# Mutating a nanobody against a nonstructural protein

The target was a nonstructural protein, with this sequence: MIYFIYAIYDRISGTYTEPHLEYNDGCAQRWFESILNGSKFRHSDFDLIQLGEYNVNTGALVPLKQKEVIMVGADNG

The starting nanobody, numbered sequentially like the target, was: QVQLVESGGGSVQAGGSLRLSCAASGRTDSIYVMAWFRQAPGKERENVAVIRWKEDVPYYAESVKGRFTISRDNAKNTVYLQMNSLKPEDTAVYYCAARKSRFGRFFRPEAYDYWGQGTQVTVSS

All structures and binding effects described here come from computation, not experiment.

## V57->I/F107->Y

The mutant V57->I/F107->Y had weaker predicted binding than the starting sequence. Originally, V57 in the binder's CDR2 lay against target R11, while F107 in CDR3 rested on target Q66, E68 and V69. The mutations added only a methylene and a hydroxyl, yet the mutant could not be placed reliably on the target, so no contacts explained the loss. The starting sequence remained the parent.

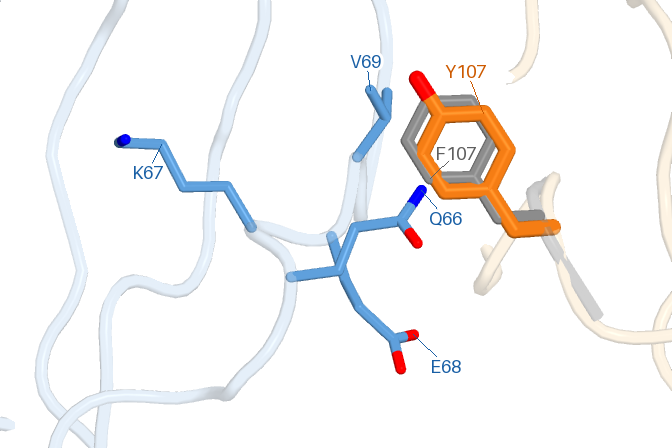
Binder mutation F107->Y near target Q66, E68 and V69, with the old side chain in gray, the new one in orange and target residues in blue. These views use one predicted model apiece and draw its polar contacts as dashes; some don't hold up in repeat predictions, and the text doesn't count them.

## R105->K/F106->M

Predicted affinity increased with R105->K/F106->M, both in CDR3. R105 had formed a salt bridge with target D25, hydrogen-bonded to target Q50 and touched target I70. Lysine kept the salt bridge but gave up the other contacts and lay against target E68. M106 preserved the backbone hydrogen bond and packing with target V69, though it no longer reached target M71 or V72 as phenylalanine had.

Next door, binder F107 gained a backbone hydrogen bond with target E68. The slimmer side chains may have let the loop settle better along the target's strand, although neither mutation could be credited alone. This mutant became the parent sequence.

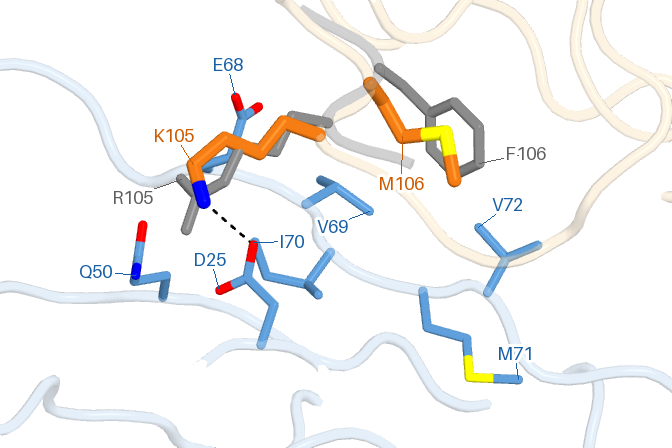
Binder mutations R105->K/F106->M with target D25, Q50 and E68 through V72.

## Y59->H/G104->S

With Y59->H/G104->S, predicted binding was much weaker. In the parent sequence, Y59 in CDR2 hydrogen-bonded to target D47, and G104 in CDR3 paired its backbone with that of target I70. The mutant had no dependable docked structure. Histidine may have been too short to replace tyrosine's hydroxyl, or serine may have crowded a spot suited to glycine. Both mutations were dropped.

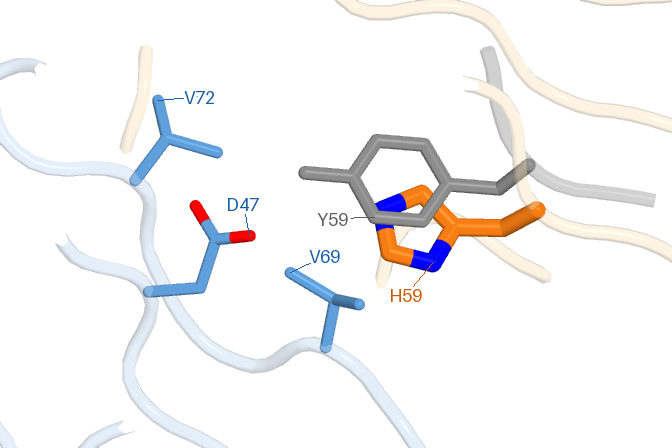
Binder mutation Y59->H near target D47, V69 and V72.

## Y32->R/R102->Y

The pair Y32->R/R102->Y decreased predicted affinity. Y32 in CDR1 had only grazed target A74 and G77, and arginine there found no lasting partner. In CDR3, Y102 kept the backbone pairing with target V72 and the packing on V72 and A74. However, it lost arginine's salt bridge with target E33, its contact with target M71 and an additional hydrogen bond to the V72 backbone.

These losses may have outweighed new contacts elsewhere, between binder Y59 and target D47 and between binder K105 and target Q50. The parent sequence was retained.

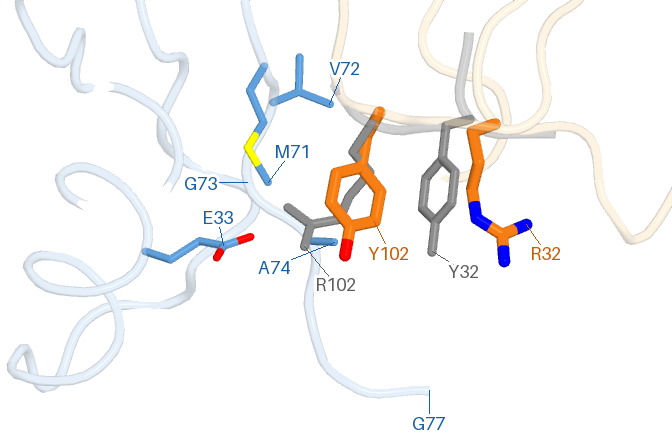
Binder mutations Y32->R/R102->Y with target E33, M71, V72, A74 and G77.

## M106->I/F107->Y

Predicted binding was weaker for the CDR3 mutant M106->I/F107->Y. Isoleucine reproduced methionine's contacts with target V69, but Y107 touched only V69, losing the packing and backbone hydrogen bond that F107 had with target E68. Binder K105 also lost its salt bridge with target D25, while gaining a hydrogen bond to target Q50.

Isoleucine branches close to the backbone and might have shifted the loop. CDR2 gained some packing on target S44 and D47, which apparently did not compensate, and the mutant was set aside.

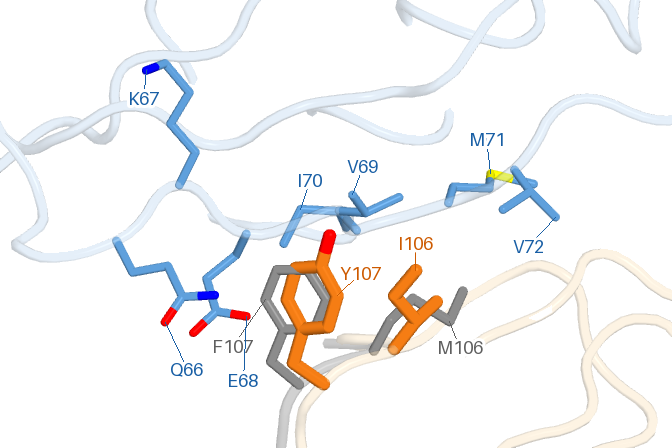
Binder mutations M106->I/F107->Y beside the target stretch from Q66 to V72.

## R102->W/F107->R

A large decrease in predicted affinity followed R102->W/F107->R. Binder R102 had bridged to target E33 and lain along target M71, V72 and A74, while binder F107 covered target E68 and V69. The mutant's position was too uncertain to assign contacts. Tryptophan may have been too bulky, or arginine a poor replacement for a ring on V69, despite the acidic E68 nearby. The parent sequence stayed unchanged.

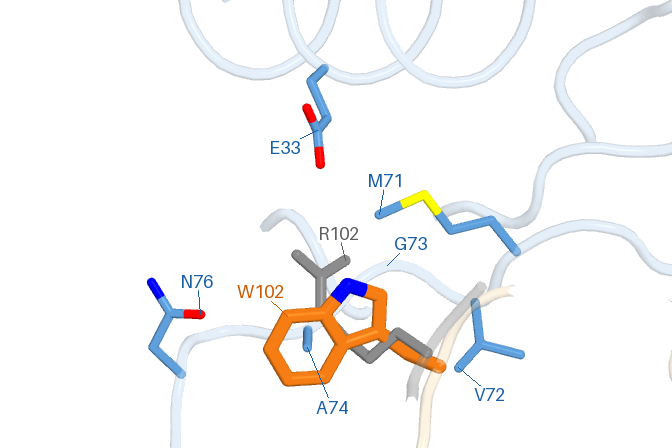
Binder mutation R102->W near target E33, M71, V72 and A74.

## F103->G/G104->R

For F103->G/G104->R, predicted binding was far weaker. F103 in CDR3 had nestled between the target's helix, at D25, G26 and Q29, and its strand, at I70 and M71. The mutations removed that ring and put a long, charged side chain where binder G104 met the I70 backbone. Either could plausibly explain why no reliable complex emerged, and neither was kept.

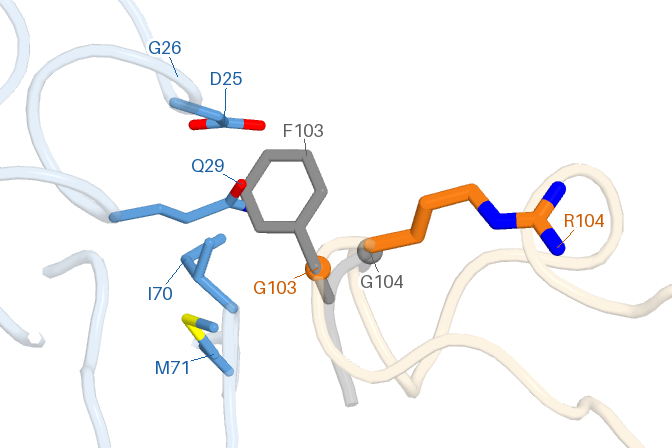
Binder mutations F103->G/G104->R with target D25, G26, Q29, I70 and M71.

## R102->Y/G104->Y

The mutant R102->Y/G104->Y also showed a steep decrease in predicted affinity. The original binder residues paired their backbones with target V72 and I70, respectively, but the mutant had no trustworthy pose. Y102 had still docked when combined with R32, so suspicion fell mainly on position 104, where a ring probably could not fit so close to the target's strand. The mutant was discarded.

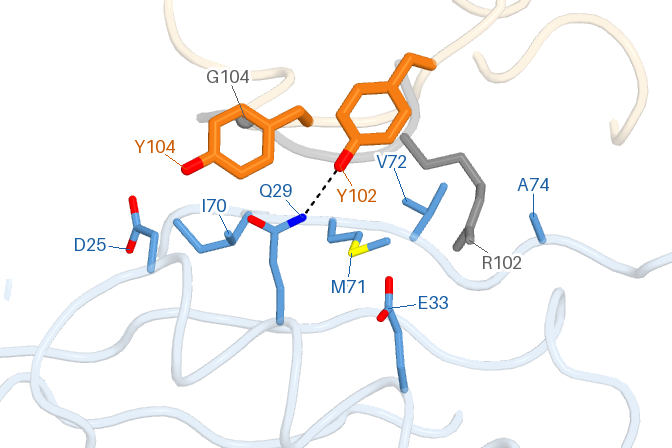
Binder mutations R102->Y/G104->Y with target D25, Q29, E33 and I70 through V72.

## V33->L/V57->I

Predicted binding was stronger with V33->L/V57->I. Position 33 in CDR1 had no persistent target contact before or after. In CDR2, I57 lay against target R11 as valine had, offering slightly more hydrocarbon surface. Elsewhere, binder Y59 gained a hydrogen bond to R11 and packing on target D47, and binder K105 gained a hydrogen bond to target Q50.

The benefit may thus have been indirect, through better seating of the loops, and could not be assigned to either mutation alone. This mutant became the parent sequence, in which binder R102 no longer bridged to target E33.

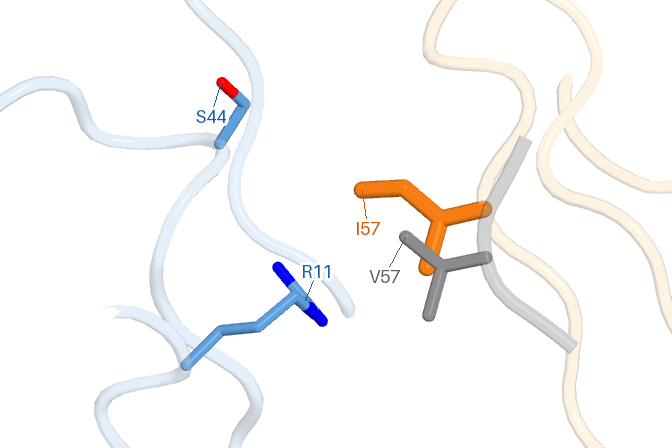
Binder mutation V57->I near target R11 and S44.

## Y59->H/R102->F

Predicted affinity fell sharply with Y59->H/R102->F. Binder Y59 had been hydrogen-bonding to target R11 and D47 and packing on D47 and V69, while binder R102 ran along target M71, V72 and A74. The mutant could not be docked with any certainty. This repeated the pattern seen with H59 earlier and suggested that tyrosine's reach mattered, although F102 may have contributed. The parent sequence was kept.

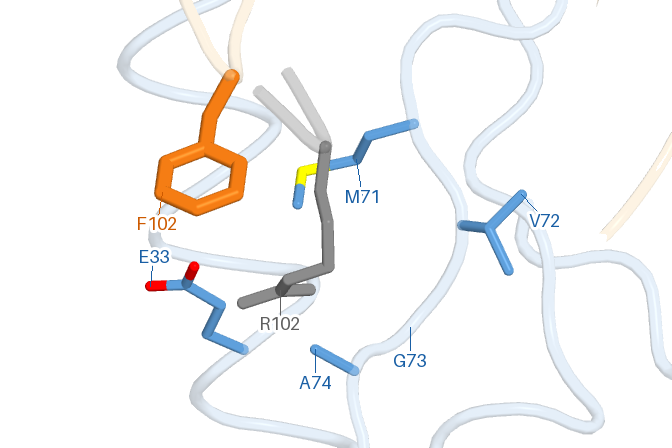
Binder mutation R102->F near target E33 and M71 through A74.

## F107->Y/A111->S

The CDR3 pair F107->Y/A111->S left predicted binding essentially unchanged. Y107 matched phenylalanine's backbone hydrogen bond with target E68 and its packing on E68 and V69. Neither alanine nor serine at binder position 111 held a target contact. In this background the ring seemed to do the work, with the hydroxyl merely tolerated. The mutant was not carried forward.

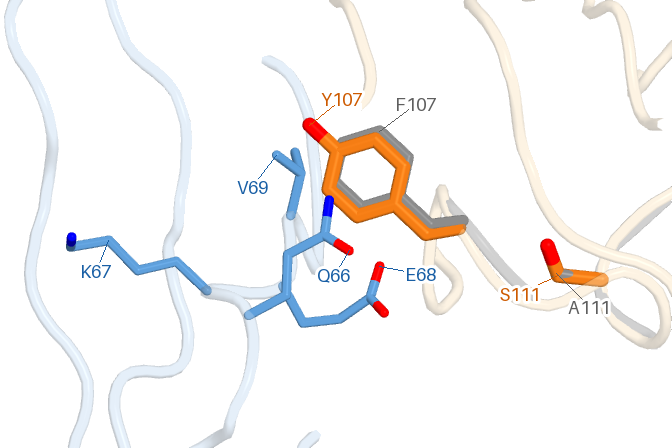
Binder mutations F107->Y/A111->S, shown with target Q66 through V69.

## I57->T/F103->N

Much weaker binding was predicted for I57->T/F103->N. Binder T57 still touched target R11, but binder N103 reached only target Q29 and M71, losing the ring's contacts with D25, G26 and I70. A small polar amide probably filled the space between helix and strand poorly. This agreed with the earlier G103 mutant, though threonine could have shared the blame. Neither mutation was retained.

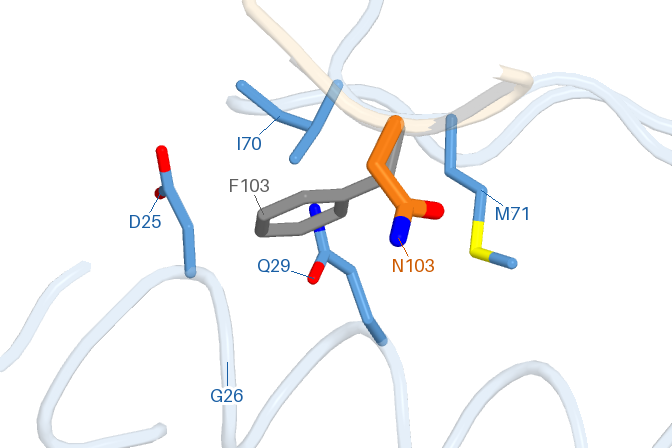
Binder mutation F103->N with target D25, G26, Q29, I70 and M71.

## R102->N/F107->V

Combining R102->N/F107->V greatly decreased predicted affinity. Both mutations shortened CDR3 side chains, one lying along target M71, V72 and A74 and the other over target E68 and V69. No convincing complex was obtained. Lost packing was a possible cause, but this mutant could not show which position mattered more. The parent sequence stood.

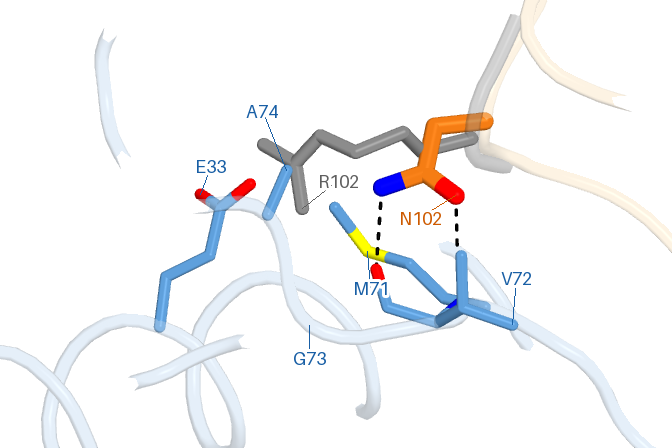
Binder mutation R102->N beside target E33, M71, V72 and A74.

## Y32->K/F107->Y

The mutant Y32->K/F107->Y increased predicted affinity. Y32 in CDR1 had just brushed target A74, and lysine made no stable contact. Binder Y107 preserved the interactions with target E68 and V69, while binder R52 lost its salt bridge with target D47.

The contacts did not explain the gain. Since Y107 had looked neutral alongside S111, K32 was the likelier contributor, but it was never tested alone. This mutant became the parent sequence, now holding both I57 and Y107, a pair that had been unfavorable in the starting background.

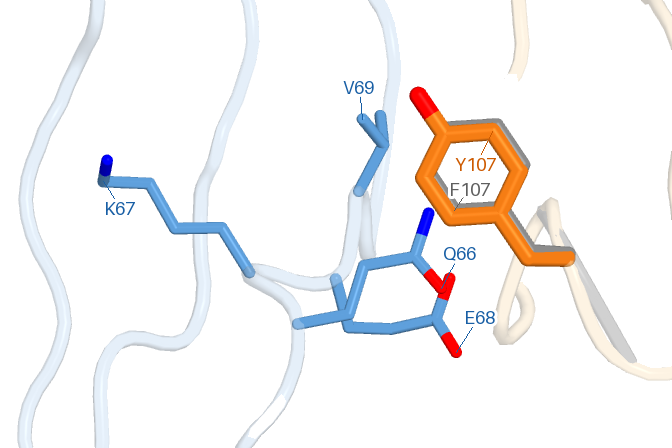
Binder mutation F107->Y with target Q66, K67, E68 and V69.

## K54->H/R102->N

Predicted affinity was about the same after K54->H/R102->N. Position 54 in CDR2 had no consistent target contact with either residue. Binder N102 kept the backbone pairing and packing with target V72, but lost arginine's extra hydrogen bond there and its contacts with target M71 and A74. Binder R52 regained its salt bridge with target D47, perhaps offsetting this.

Arginine was therefore dispensable in this background, which pointed toward V107 as the larger problem in the earlier N102 mutant. The parent sequence was not replaced.

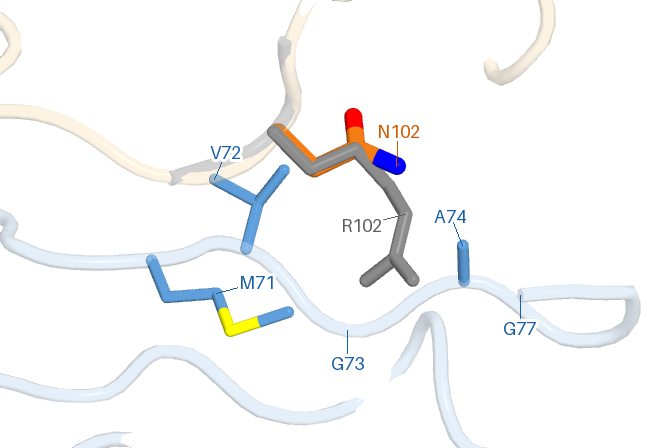
Binder mutation R102->N with target M71, V72, G73, A74 and G77.

## G104->S/K105->Y

With G104->S/K105->Y, predicted binding became far weaker. Binder G104 had paired with the backbone of target I70, while binder K105 bridged to target D25, hydrogen-bonded to Q50 and lay against E68. The mutant gave no credible pose. Tyrosine removed the charge facing D25, and serine again added a side chain where there was probably little room. Both mutations were dropped.

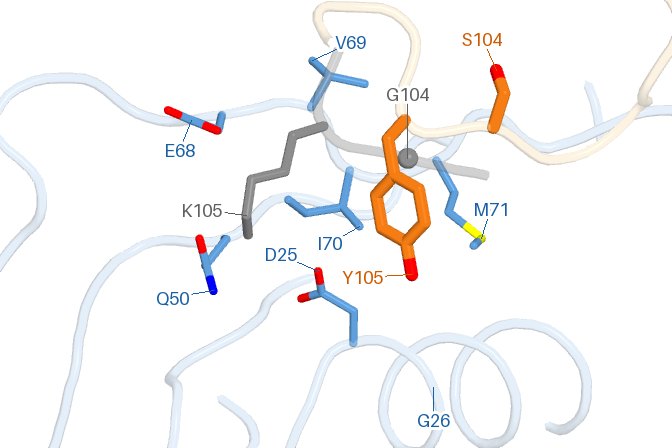
Binder mutations G104->S/K105->Y with target D25, Q50 and E68 through M71.

## The final nanobody and the target's preferences

The best design carried Y32->K/V33->L/V57->I/R105->K/F106->M/F107->Y. Its interface was modelled with confidence, and its predicted binding was far stronger than at the start.

The final sequence was: QVQLVESGGGSVQAGGSLRLSCAASGRTDSIKLMAWFRQAPGKERENVAVIRWKEDIPYYAESVKGRFTISRDNAKNTVYLQMNSLKPEDTAVYYCAARKSRFGKMYRPEAYDYWGQGTQVTVSS

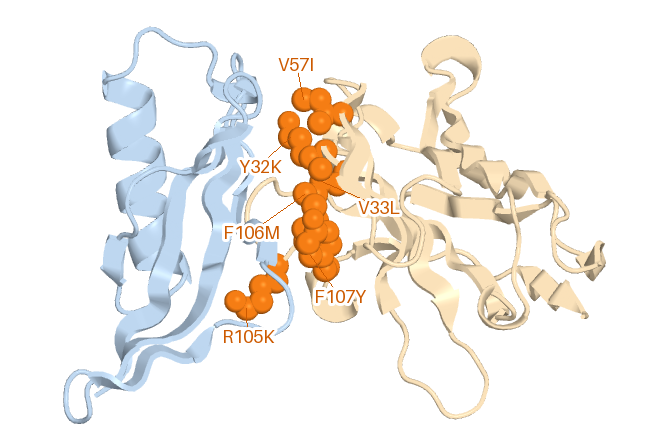
The whole final complex, with the target in pale blue, the binder in pale orange and side chains that differ from the start as orange spheres.

The predictions favored a CDR3 whose backbone ran along the target strand from E68 to V72. Within that loop, they favored phenylalanine at 103 between helix and strand, glycine at 104 against target I70, and a positive residue at 105 facing target D25. Methionine at 106 suited target V69, and either phenylalanine or tyrosine at 107 covered target E68 and V69. Position 102 paired with the target V72 backbone, and arginine was retained there, although asparagine was tolerated in one background.

In CDR2, the favored arrangement had R52 hydrogen-bonding to the backbone of target S44 and G73, an aliphatic residue at 57 against target R11, and Y59 reaching target D47. K32 and L33 in CDR1 accompanied predicted gains without steady contacts of their own.

The predictions argued against any side chain at binder position 104, small residues at 103, aromatic residues at 102, histidine at 59, and loss of the charge at 105 or the ring at 107. Because every mutant carried two mutations, each of these preferences remained an inference.